The target is immunity protein Imm1 from Amycolatopsis.

Target sequence: MTLVAAVPTFRDGLQGGETVSVTTDEDVTRLVELLTQPWADTGSIQTDEVVLDVHIHDRWGYLLYSGEAGYLITDGDPDSPAAPSETGFPAGSGLSVSRIIDALREFVRTQRLPEAVPWRDAGA

Starting nanobody, numbered sequentially along the chain: QLQLVESGGGLVQAGGSMRLSCAASGSISDYYMGWHRQAPGKQRELVAAIIVGVTYYDDSVKGRFTISRDNTKNTVYLQMNSLKVEDTAVYYCARGSSLRSGYDYWGQGTQVTVSS

Modelled complex:
Amino acid sequence: MTLVAAVPTFRDGLQGGETVSVTTDEDVTRLVELLTQPWADTGSIQTDEVVLDVHIHDRWGYLLYSGEAGYLITDGDPDSPAAPSETGFPAGSGLSVSRIIDALREFVRTQRLPEAVPWRDAGA
Amino acid sequence: QLQLVESGGGLVQAGGSMRLSCAASGSISDYYMGWHRQAPGKQRELVAAIIVGVTYYDDSVKGRFTISRDNTKNTVYLQMNSLKVEDTAVYYCARGSSLRSGYDYWGQGTQVTVSS
């Protein structure tokens, strides 16, 4: 089964999108490389049952999970900033890029809420 | 108080290879580590960067340069192959919070000179 990530882009004044295969550990690395670009916004990986949103801002990464386990965001480092994204990740919800990569790799393998990182309710 | 020390620069003929090293006195985990270069009369430019195995390369060096990290030595490398005269510059190692900006710690630089 091949999962894909959809990444909204805004470059040279033009709105666009990129679709990235996320089947292997190297695919996750390529997705994160894309998400570090200043013209890339919050990406999403969608299955029949789950949507996982992923945002990279500077050295911080953020996840939003929507699925059977709940509506959850990463319970991150208190020093992490609010992420400037459509999803609106609050301050304190960011984790290191290495931990986000670990969580993404777990999600690709299991398609369930990653246990590699801590979570909290995302609210309404 | 993080110190970054570059080494490995020197004179090399076009088409040759060279490896630069950047030894860090403190943690570089979970930060961008970048190699920048500055040629005479030009602005300093990002050449390559790495964060946790995720790499970036400027288009001018893609396929020729490889950035890597040795976790056991707390050291970042820049392997430069197929060198061109236009690669002549002072090369700087830096640690930052962002890919292209926010590099707050810099080494003193190492000169790379590529002769034809």

All structures and outcomes here are computed predictions, with no experiment to confirm them.

The first variant is Val54Ile+Ser98Gly. In the binder, CDR2's Val54 rests against target Val32 and Glu33, and CDR3's Ser98 hydrogen-bonds to target Asp58. The pair is predicted to leave the nanobody far better able to bind, and the variant becomes the incumbent. Ile54 keeps both partners, while Gly98 only grazes target Asp58. Binder Asp30 gains a backbone hydrogen bond to target Arg59, and binder Ile51 leaves target Val97. Fuller packing at 54 or less crowding at 98 could be responsible.

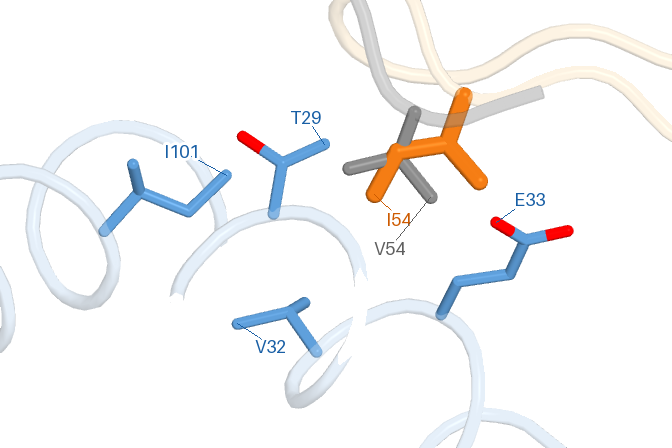
Val54Ile is shown with the old side chain gray, the new one orange, and target Thr29, Val32, Glu33 and Ile101 blue. Here and below, any dashes link polar atoms that lie close in one sampled model; only those that persist from model to model count as bonds in the text.

Gly98Tyr puts a ring where glycine grazes target Asp58. In predicted binding, this variant greatly underperforms the incumbent. No reliable pose emerges, perhaps because the loop has little room for a side chain here.

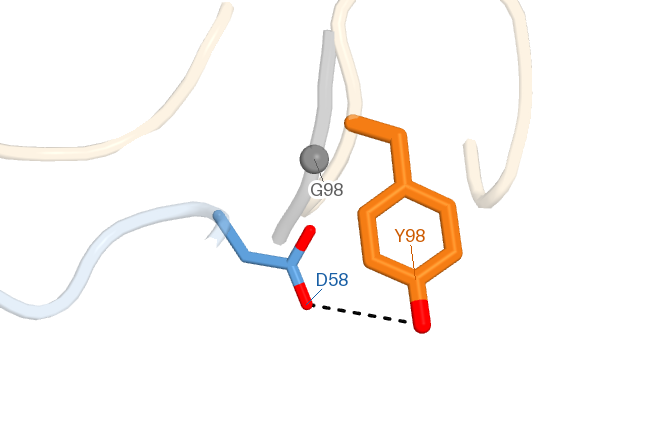
Gly98Tyr is shown beside target Asp58.

Ser97Arg changes a CDR3 residue whose backbone hydrogen-bonds to that of target Arg59. The variant is expected to bind worse. The backbone bond survives and binder Ile51 regains target Val97, so the cost may come from bringing two positive arginines together.

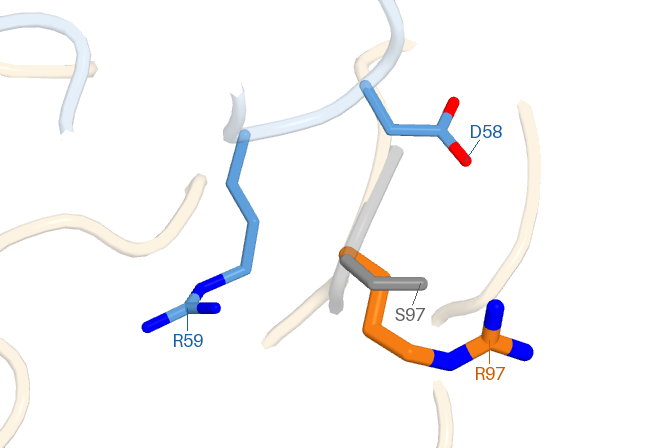
Ser97Arg is shown with target Asp58 and Arg59.

Tyr31His+Ile54Arg replaces a CDR1 tyrosine that touches and hydrogen-bonds to target Arg59, along with the isoleucine on target Val32 and Glu33. Swapped into the incumbent, the pair severely impairs predicted binding. The binder cannot be placed with confidence, and either swap might have removed useful packing.

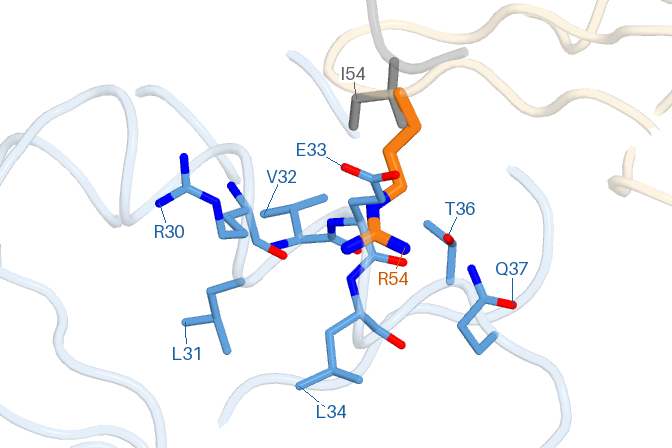
Ile54Arg, overlaid on the earlier pose, is shown with target residues including Val32, Glu33 and Thr36.

Ile54Lys alone changes that same contact with target Val32 and Glu33. Predicted binding moves steeply downward, and the pose is uncertain. Although lysine could in principle pair with the glutamate, this helical patch seems to prefer a branched hydrophobic side chain.

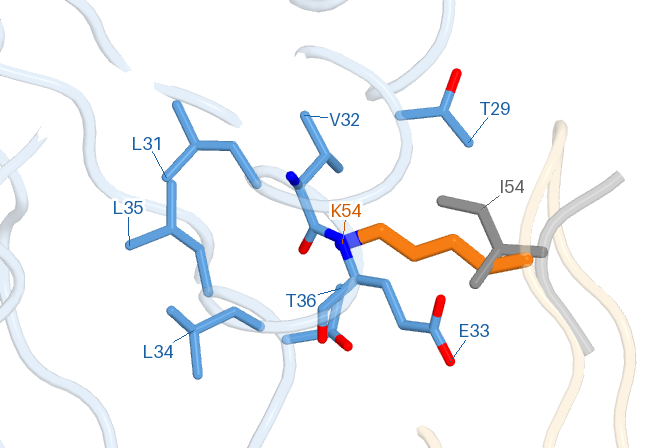
Ile54Lys, overlaid on the earlier pose, is shown with target residues including Thr29, Val32 and Glu33.

Asp30Asn+Tyr31Asn alters two CDR1 residues that contact target Arg59; the aspartate also touches target Ser96 and hydrogen-bonds to target Ser98. After these swaps, computed affinity is much lower. No dependable pose remains to show whether the lost charge or the lost ring matters more.

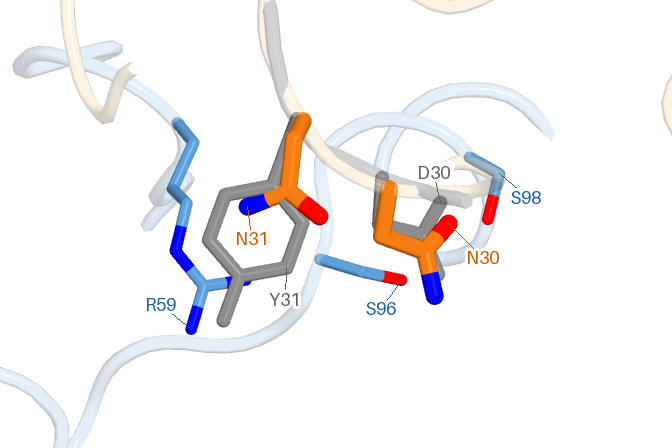
Asp30Asn+Tyr31Asn, overlaid on the earlier pose, is shown with target Arg59, Ser96 and Ser98.

Ile51Leu+Tyr56Glu changes CDR2, where Ile51 lies against target Arg59 and Tyr56 has no steady partner. The variant is predicted to be less able to bind. Leu51 meets target Val97 instead, Glu56 hydrogen-bonds to target Gln37, and binder Ser97 settles against target Arg59. These new contacts do not explain the decline.

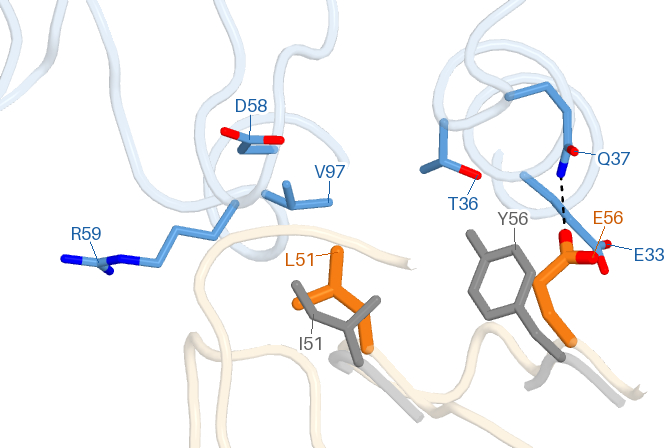
Ile51Leu+Tyr56Glu is shown with target residues including Gln37, Arg59 and Val97.

Tyr56Asn+Ser97Asn replaces the same unengaged tyrosine and the serine bonded to the backbone of target Arg59. Its modelled binding outperforms the incumbent's, and both swaps are carried forward. Asn56 hydrogen-bonds to target Gln37, while Asn97 keeps the backbone bond and adds packing and hydrogen bonding with target Arg59. Binder Ile51 also regains target Val97. Short, neutral amides may suit these polar partners, though neither swap can be credited alone.

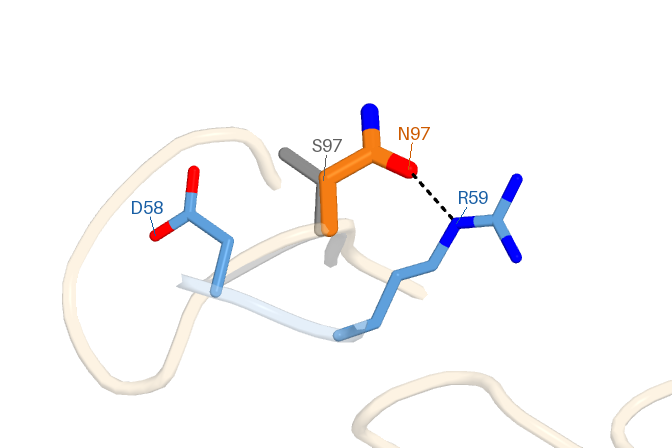
Ser97Asn is shown with target Asp58 and Arg59.

Asp30Ile removes the carboxylate from a residue that touches target Ser96 and hydrogen-bonds to target Ser98. The variant is expected to bind far worse. Its placement is unresolved, but a hydrophobic side chain plausibly makes a poor neighbor for the serine hydroxyls.

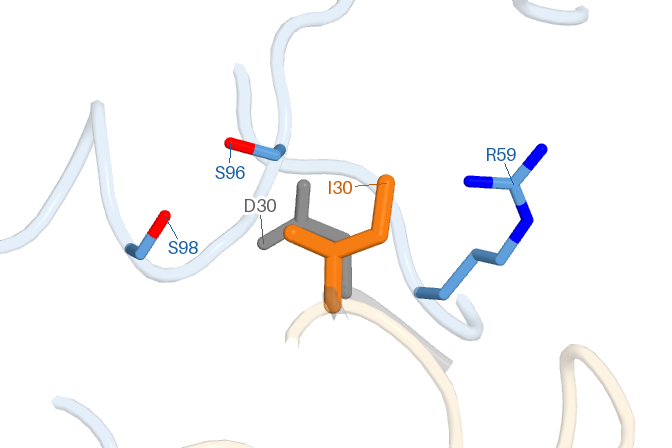
Asp30Ile, overlaid on the earlier pose, is shown with target Arg59, Ser96 and Ser98.

Gly53Glu adds a side chain at a CDR2 position with no lasting target contact. Introduced into the incumbent, it boosts predicted binding and is kept. Glu53 forms a salt bridge with target Arg105 and both touches and hydrogen-bonds to target Thr29, which binder Ile54 now also reaches. These gains on the target's helices apparently outweigh the loss of binder Asp30's hydrogen bond to target Ser98.

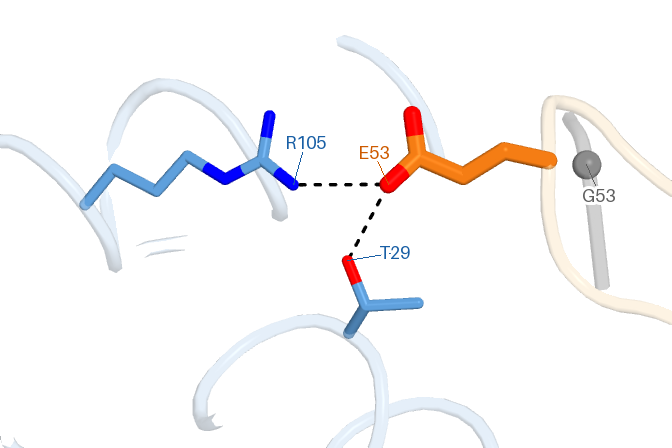
Gly53Glu is shown with target Thr29 and Arg105.

Gly98Asp replaces the glycine that skims target Asp58. The predicted direction for binding is downward. The two aspartates sit close together and probably repel, and binder Tyr32 loses its packing against target Asp58.

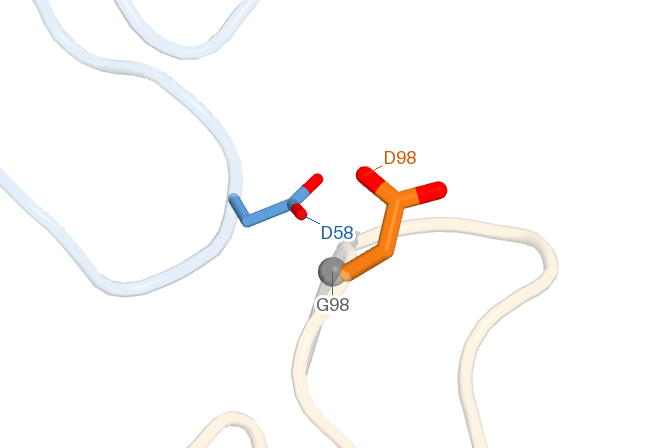
Gly98Asp is shown beside target Asp58.

Asn97Tyr exchanges the amide that hydrogen-bonds to target Arg59 for a ring. After this swap, modelled affinity is lower. Tyr97 keeps the backbone bond and leans on the arginine, and binder Asp30 recovers its bond to target Ser98. That seems insufficient to replace the amide's hydrogen bond.

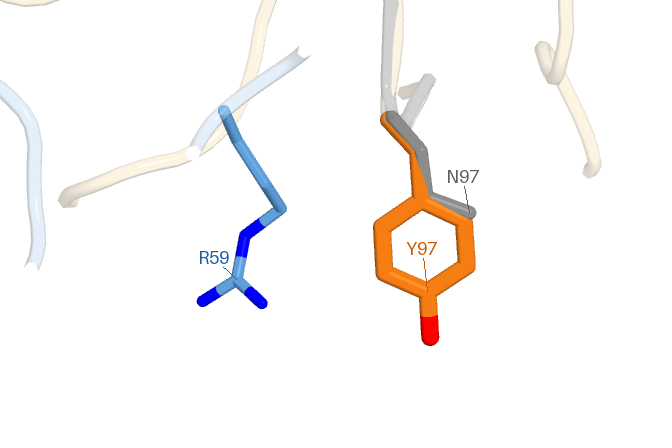
Asn97Tyr is shown beside target Arg59.

Ile54Tyr enlarges a residue now nestled among target Thr29, Val32, Glu33 and Ile101. It is predicted to leave the nanobody far less able to bind. No trustworthy pose results, and the ring may simply be too large for a site that accommodates valine or isoleucine.

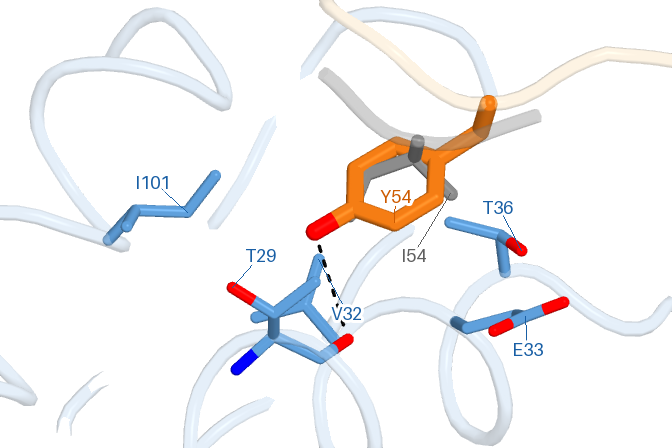
Ile54Tyr is shown with target Thr29, Val32, Glu33, Thr36 and Ile101.

Asp30Leu+Leu99Tyr alters the aspartate that touches target Ser96 and makes a backbone hydrogen bond to target Arg59, plus a CDR3 leucine that brushes target Thr36. In computed binding, the variant falls far short of the incumbent. Its pose is unsettled. The result echoes Asp30Ile, suggesting that hydrophobic residues suit position 30 poorly, although Tyr99 may contribute.

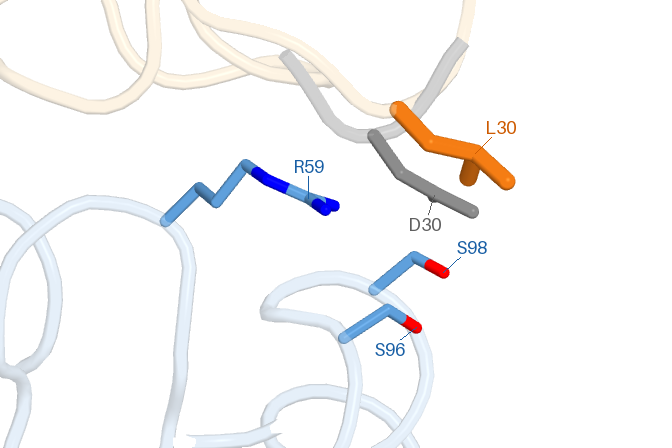
Asp30Leu, overlaid on the earlier pose, is shown with target Arg59, Ser96 and Ser98.

Asn97Arg+Tyr103Trp changes the asparagine bonded to target Arg59 and a CDR3 tyrosine with no steady contact. The variant is expected to bind worse. Arg97 keeps the backbone bond and lies against target Arg59, Trp103 stays unengaged, and binder Arg100 meets target Pro38. The missing amide bond and like charges are plausible causes, though the tryptophan's effect is not isolated.

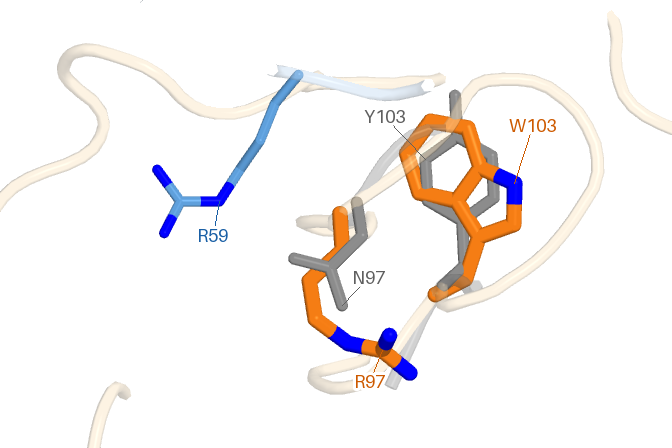
Asn97Arg+Tyr103Trp is shown with target Arg59.

Ile51Leu+Asn97Arg combines the same asparagine swap with a change to the isoleucine resting on target Arg59 and Val97. Swapped into the incumbent, the pair impairs predicted binding. Leu51 retains both partners, whereas Arg97 keeps only the backbone bond. Every variant with Arg97 loses ground, making it the likelier cause without clearing Leu51.

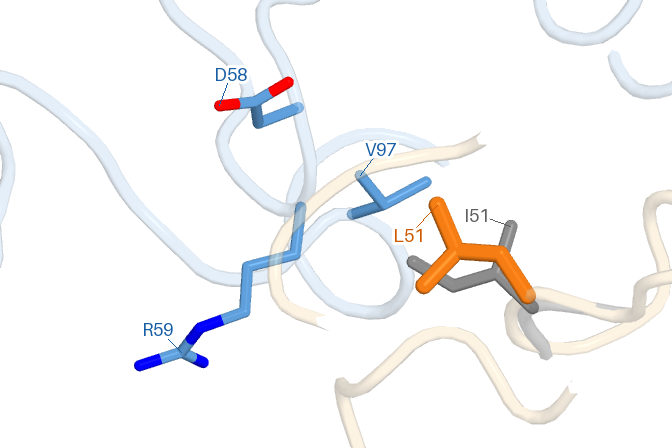
Ile51Leu is shown with target Asp58, Arg59 and Val97.

Tyr32Val+Val52Thr replaces a CDR1 ring lying on target Asp58 and a CDR2 valine touching target Val97, Ser98 and Ile101. Predicted binding turns sharply downward. Binder Val32 scarcely reaches target Arg59, and Thr52 holds only target Val97. Binder Asn56 loses its bond to target Gln37, while binder Arg100 gains one to the backbone of target Thr36. Thinner packing at either swapped position could explain the drop.

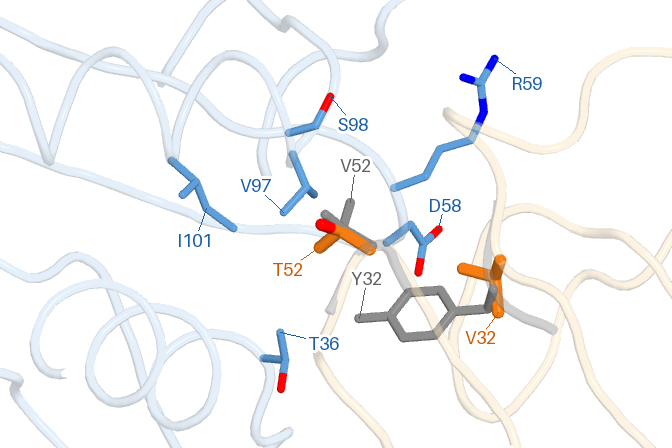
Tyr32Val+Val52Thr is shown with target Thr36, Asp58, Arg59, Val97, Ser98 and Ile101.

The best design overall carries Gly53Glu+Val54Ile+Tyr56Asn+Ser97Asn+Ser98Gly. Its interface is modelled with confidence, and it is predicted to bind far better than the starting nanobody.

Final sequence: QLQLVESGGGLVQAGGSMRLSCAASGSISDYYMGWHRQAPGKQRELVAAIIVEITNYDDSVKGRFTISRDNTKNTVYLQMNSLKVEDTAVYYCARGNGLRSGYDYWGQGTQVTVSS

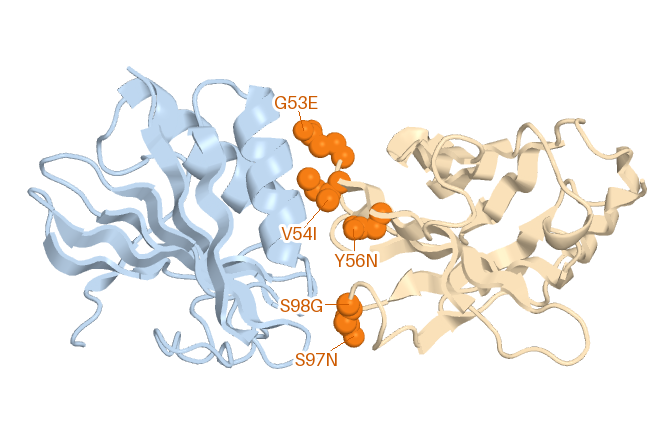
The final complex is shown with the target pale blue, the binder pale orange, and side chains that differ from the start as orange spheres.

Against this target, the predictions favor a binder whose CDR2 presents compact hydrophobic side chains: Ile51 on target Arg59 and Val97, Val52 on target Val97, Ser98 and Ile101, and Ile54 among target Thr29, Val32, Glu33 and Ile101. Polar contacts accompany this packing, with binder Glu53 reaching target Thr29 and Arg105, and binder Asn56 reaching target Gln37. At the target's Asp58 and Arg59 loop, they favor tyrosines at binder positions 31 and 32, a neutral hydrogen-bonding amide at 97 and glycine at 98, with binder Asp30 kept beside target Ser96. Support for binder positions 31, 32, 51, 52 and 56 comes only from paired swaps and is less certain.

The predictions disfavor positive or aromatic side chains at binder position 54, hydrophobic ones at 30, arginine or tyrosine at 97, and bulk or negative charge at 98.